Student: The target is a bacterial GIY-YIG domain-containing protein: MPRQNQYNFYVYITTNIRHTVFYTGVCNSLSRRIWEHKNKKIPGFTSKYNTDKLVYYEHFDNISYAIEREKKLKKLSHRNKVLLINKFNSDWKDLFDNKHSY

The binder starts as this nanobody, numbered sequentially along its chain: QVQLVETGGGLVQTGGSLRLSCKASGRLLNIQDMGWFRQAPGKERDFVAKISVVTGTPTYADSVKGRFTISRDNASNMVYLLMNNLKPEDTAVYYCAAIKFVPSSSGEFQPYYYWGQGTQVTVSS

Structure prediction before any mutation:
Amino acid sequence: MPRQNQYNFYVYITTNIRHTVFYTGVCNSLSRRIWEHKNKKIPGFTSKYNTDKLVYYEHFDNISYAIEREKKLKKLSHRNKVLLINKFNSDWKDLFDNKHSY
Amino acid sequence: QVQLVETGGGLVQTGGSLRLSCKASGRLLNIQDMGWFRQAPGKERDFVAKISVVTGTPTYADSVKGRFTISRDNASNMVYLLMNNLKPEDTAVYYCAAIKFVPSSSGEFQPYYYWGQGTQVTVSS
């Protein structure tokens, strides 16, 4: 059988502790990317504004769809990002947390 | 924390139609997709269809494309599978699923599935 390609792409939103600043990104490893943000391994916006709390993500198995979605999310106003996060993660939990609410 | 209840299964003749329904309840936070899987006796549970909770984009297994339609009512957390032109090979227990991606002990986000109890679909010749 041909090898099945497993593709995992994530479009995500992080925020600071006060939930006042948002960062939107795309990656192929959400755990590594958020770890890098939290440990300031990526210079730029997220290290400057401490936007390392993962509050939203979407999974894709196709990079083109993920990139298209990232562009749309980046264009959202602050208010519309808040509305989106409220629908997905109404408790505003850090979704990187090891302890899961199942 | 998530409960899924399927309805709409039954006996139908080849070429017939059925519509499955799934009601989701409980803590539905961070659910990415809802969908349907099926399992025939002695076989593995196979993907049928899913729909993104966020975007509404459907995805289908090749074996059901053009015959099955998945849809979701955003307000009620109901997911439907309309099955047309049913064939004997569609006979299976159909399970509703809710899917989220969570951190695992390995450190990577991985799919986590919530399952319903299943509803039998039997397609007679």

Tutor: All structures and outcomes here are computed predictions rather than measurements, so real binding may differ.

Student: What does D33Y in CDR1 do?

Tutor: Predicted binding is stronger, and this mutant becomes the reference, the design we build on and compare against. The aspartate has no lasting contact, whereas tyrosine lies against the target's H59 and hydrogen-bonds to its backbone and side chain. A ring with a polar tip seems well suited to that histidine. The binder's K50 also gains a salt bridge to target D61.

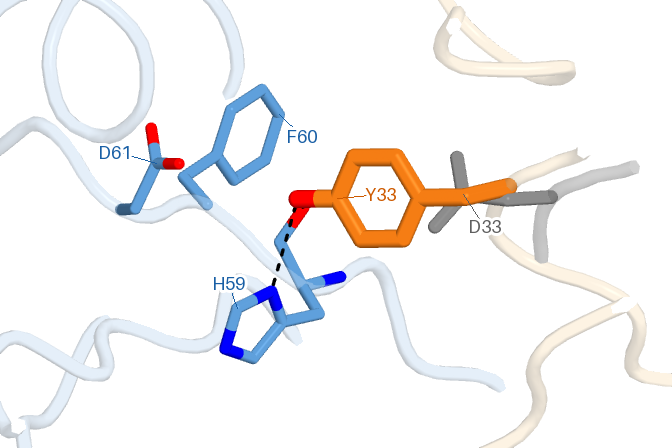
D33Y beside target H59, F60 and D61, with the old side chain gray, the new one orange and target residues blue. These views use one predicted model apiece and draw its polar contacts as dashes; a bond that most other predictions lack is treated as absent in the text.

Student: How about K50H in CDR2 with V102M in CDR3?

Tutor: The pair is expected to hurt. Histidine, shorter and mostly neutral, loses the salt bridge to target D61. Methionine gives up valine's packing against target Y102 and only grazes Y57. Either loss could be responsible.

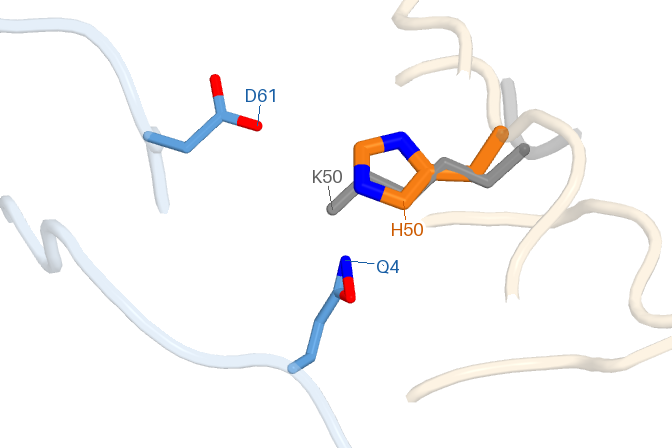
K50H with target Q4 and D61.

Student: And Y33D together with V102P?

Tutor: Predicted binding is far weaker, with no reliable placement of the binder. The tyrosine that engages target H59 is gone, and proline may distort CDR3 where valine meets target Y102, but their effects can't be separated.

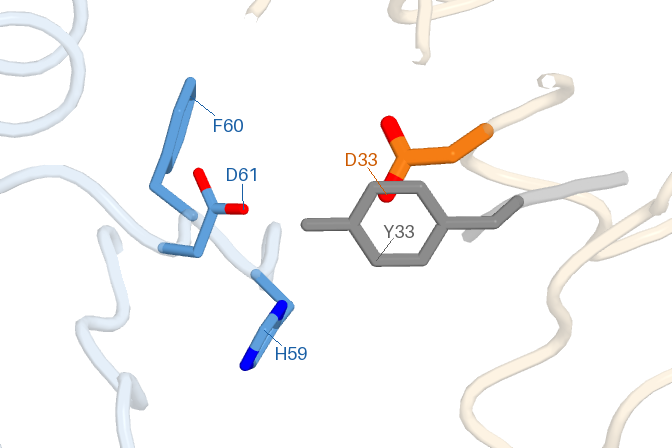
Y33D with target H59, F60 and D61.

Student: What happens with P111K and Y113R in CDR3?

Tutor: They weaken predicted binding. In the reference, the proline brushes target Q4 and the tyrosine hydrogen-bonds to it, while neither positively charged replacement finds a steady partner. The binder shifts: its P103 settles against target L30, S31 and Y57, but its F101 loses packing with target Y10.

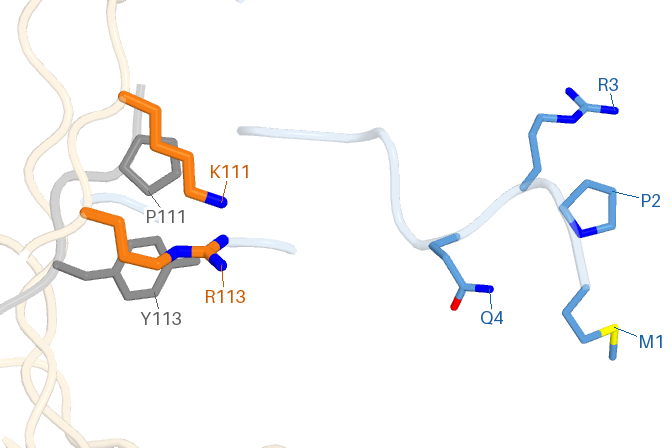
P111K and Y113R with target M1, P2, R3 and Q4.

Student: What about F109L and Y112G, in the same loop?

Tutor: This mutant is expected to bind more weakly. Phenylalanine spans target L30, S31, Y57 and F96, a largely hydrophobic patch, while the smaller leucine meets Y10 and Y57 in a shifted pose. Glycine has no side chain to replace tyrosine against target Y102. Losing aromatic surface is a plausible cause.

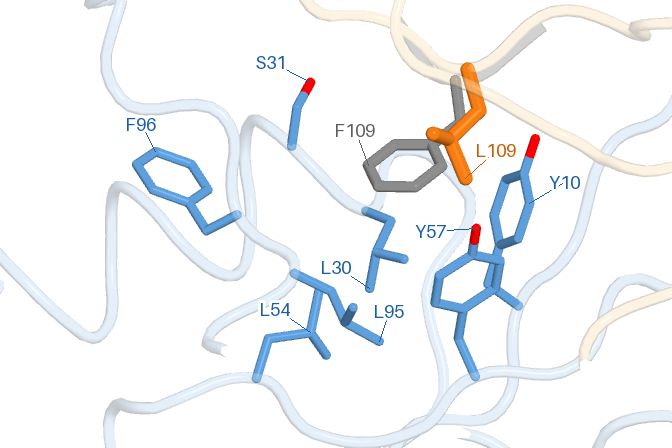
F109L among target Y10, L30, S31, Y57 and F96.

Student: Suppose Y33S is combined with K100Y in CDR3?

Tutor: That is expected to hurt badly, and no trustworthy pose emerges. Serine is probably too short to reproduce tyrosine's hold on target H59, and the lysine resting against target Y102 is replaced too.

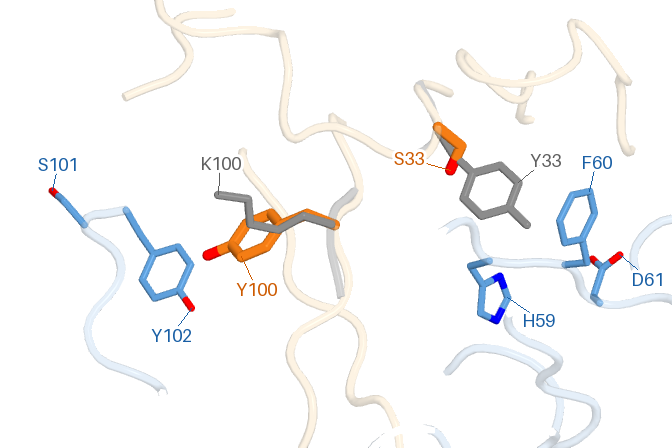
Y33S and K100Y laid onto the reference pose, with target H59, F60, D61, S101 and Y102.

Student: How do V54P and T57I in CDR2 fare?

Tutor: Predicted binding is much stronger, making this the reference. Proline keeps valine's contact with target E58 and may stiffen the loop. Isoleucine reaches target Y65, offering the ring a hydrophobic partner where threonine has no stable contact. The binder's T55 also gains packing with target R69, and its F101 with target Y57. Neither change can be credited alone.

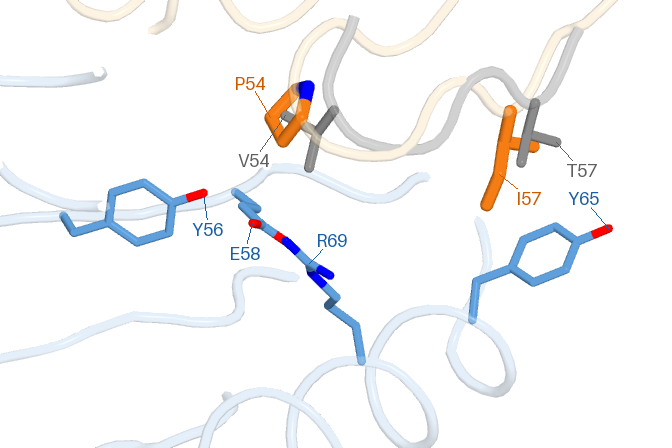
V54P and T57I with target Y56, E58, Y65 and R69.

Student: What of Q32N in CDR1 with Y112K?

Tutor: Predicted binding is about the same, so the reference stays. Glutamine hydrogen-bonds to the target backbone at Y57 and H59, whereas the shorter asparagine simply rests against H59. Lysine loses tyrosine's packing with target Y102 and just skims S101. The contacts don't explain why these losses cost so little.

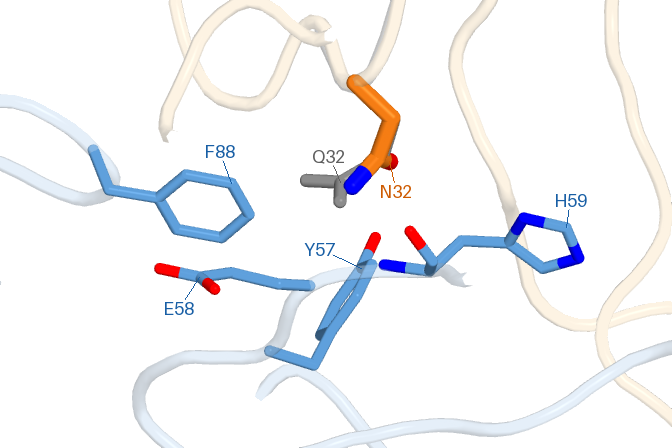
Q32N with target Y57, E58, H59 and F88.

Student: And F101L alone, in CDR3?

Tutor: It is expected to hurt. Leucine retains contact with target Y57 and H59 but trades Y10 for P2. The pose moves, and the binder's F109 loses its backbone hydrogen bond to target S31 and its packing with F96. A flat ring probably fits these aromatic neighbours better than a branched chain.

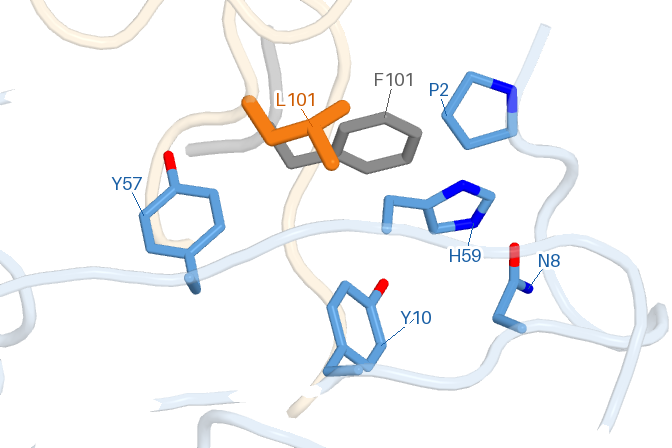
F101L among target P2, Y10, Y57 and H59.

Student: What comes of N30G in CDR1 with T55A in CDR2?

Tutor: Together they strengthen predicted binding, and both enter the reference. Glycine gives up asparagine's backbone hydrogen bond and close packing with target F88, and alanine keeps target F60 but loses R69. The binder's R27 also loses its salt bridge to target D91. However, its L29 now lies against target L95 and Y102. Perhaps a more flexible CDR1 lets that leucine bury itself, outweighing the losses.

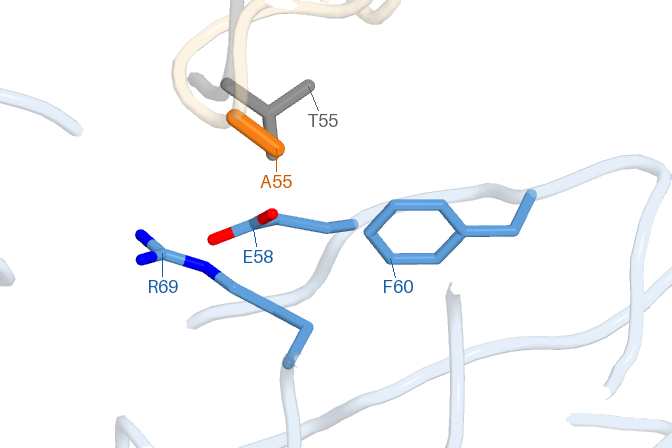
T55A with target E58, F60 and R69.

Student: What does F101Y do?

Tutor: Predicted binding is weaker. Like phenylalanine, tyrosine contacts target Y10 and H59 and makes a backbone hydrogen bond to Y57, so the local contacts offer no explanation. Farther away, the binder's L29 loses target N89, L95 and Y102, suggesting that accommodating the hydroxyl has a cost elsewhere.

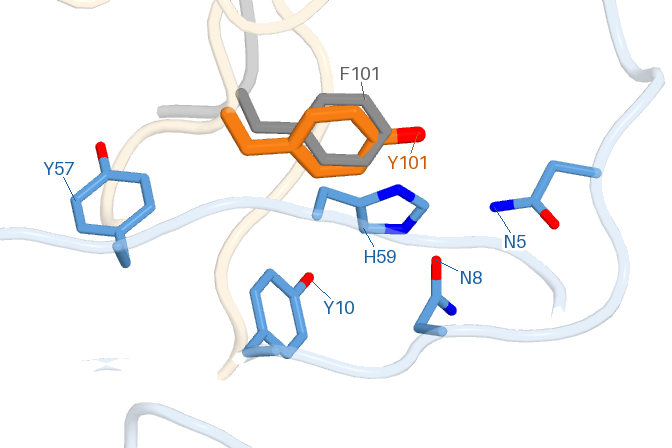
F101Y among target N8, Y10, Y57 and H59.

Student: And if F101Y comes with Y113L?

Tutor: That is also expected to hurt. Neither residue at binder position 113 holds a target contact, and the binder's L29 loses the same partners as before. F101Y alone could account for this.

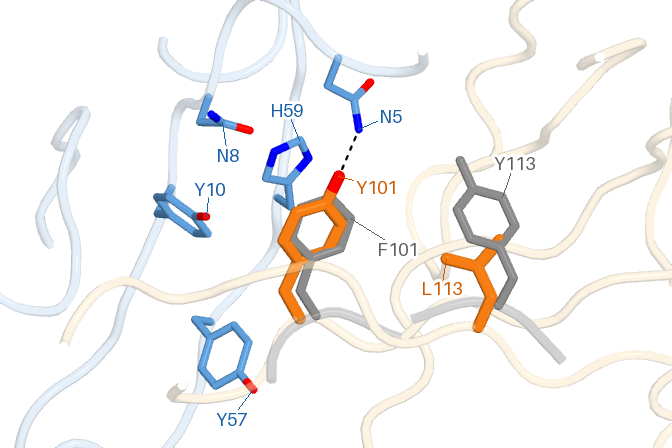
F101Y and Y113L with target N8, Y10, Y57 and H59.

Student: How about L29Y and I31L in CDR1?

Tutor: The mutant has weaker predicted binding. The binder's L29 nestles among target F88, N89, L95 and Y102, whereas tyrosine only grazes F88 and S101, perhaps being too bulky or polar for that site. Binder position 31 gains just a glancing contact with target F88.

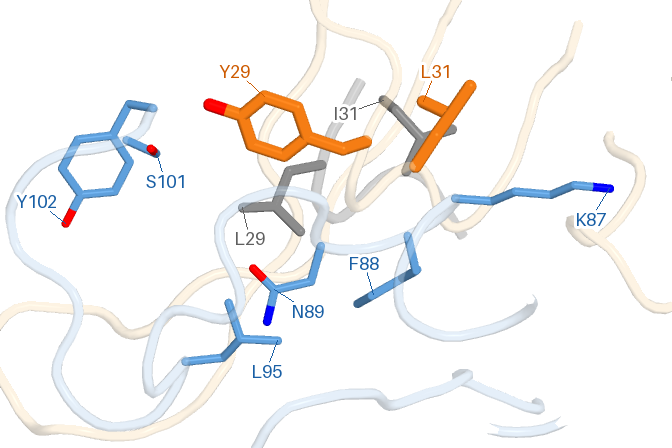
L29Y and I31L with target F88, N89, L95, S101 and Y102.

Student: What if L29Y is paired with F101Y?

Tutor: Binding is again predicted to be weaker than the reference. Binder position 101 keeps its partners, while tyrosine at 29 trades leucine's packing for light touches on target K87, F88 and S101. Since F101Y is unfavorable by itself, L29Y's share is uncertain.

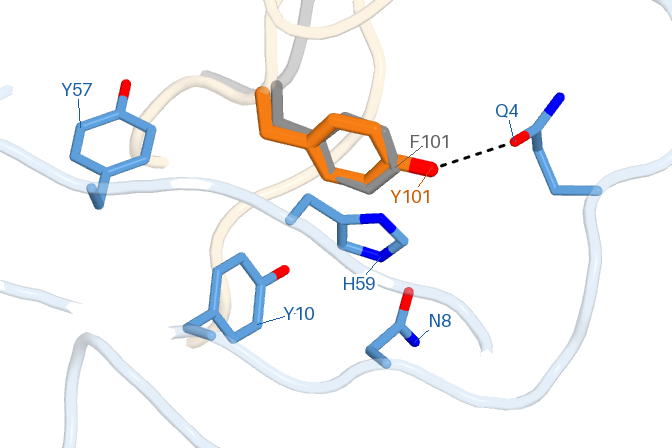
F101Y with target Q4, N8, Y10, Y57 and H59.

Student: What about Q32R with S52D in CDR2?

Tutor: Predicted binding is much weaker, and the binder can't be placed with confidence. Arginine may be too long for glutamine's spot along target Y57 to H59. Aspartate, replacing a serine that brushes target F60, may be repelled by the target's E58 or D61. Both ideas are conjecture.

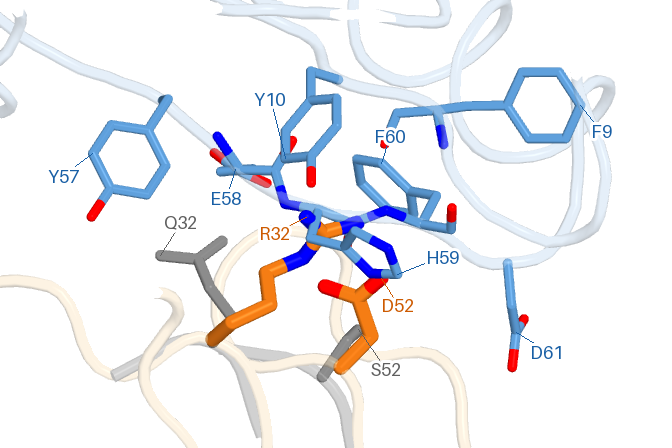
Q32R and S52D laid onto the reference pose, with target Y57, E58, H59, F60 and D61.

Student: And I31L with Y113V?

Tutor: They are expected to help, and become part of the reference. Leucine lightly touches target F88 where isoleucine has no steady partner, and binder position 113 stays unengaged. The binder's L29 adds target S101, while its K100 loses a hydrogen bond to the backbone of target Y102. These small differences don't clearly explain the gain.

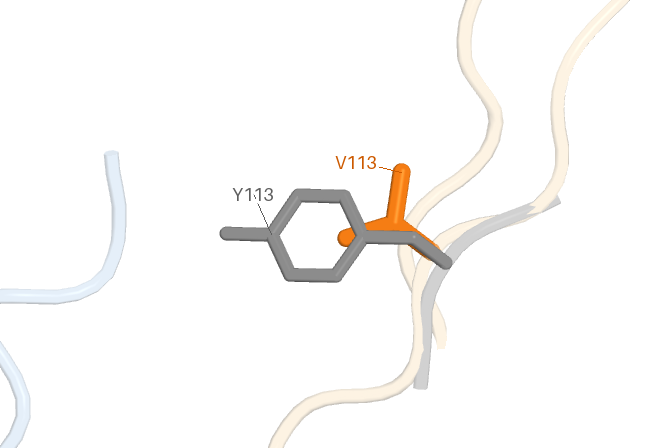
Y113V, with no target residue close enough to be drawn.

Student: Which design comes out best overall?

Tutor: That one, with far stronger predicted binding than the start. It carries N30G, I31L, D33Y, V54P, T55A, T57I and Y113V: QVQLVETGGGLVQTGGSLRLSCKASGRLLGLQYMGWFRQAPGKERDFVAKISVPAGIPTYADSVKGRFTISRDNASNMVYLLMNNLKPEDTAVYYCAAIKFVPSSSGEFQPYVYWGQGTQVTVSS

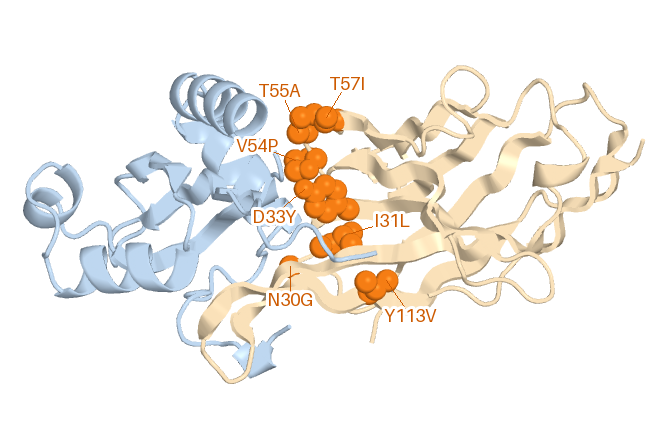
The final complex, with the target pale blue, the binder pale orange and side chains that differ from the start as orange spheres.

Student: So what does this target want from a binder?

Tutor: The predictions favor hydrogen bonding along the target's Y57 to H59 strand, flanked by hydrophobic packing. The binder's Y33 and Q32 supply those bonds, though asparagine at 32 is tolerated in one pairing. In CDR2, they favor lysine at 50 opposite target D61, and nonpolar P54, A55 and I57 against target E58, F60 and Y65. Leucine at 29, beside glycine at 30, suits the target's F88, L95 and Y102. Phenylalanine is preferred at 101, and probably at 109, around target Y10 and Y57.

They disfavor leucine or tyrosine at binder position 101 and small polar residues at 33. On the less certain evidence of paired changes, they also argue against tyrosine at 29, replacing the binder's K50 or V102, and combining arginine at 32 with aspartate at 52.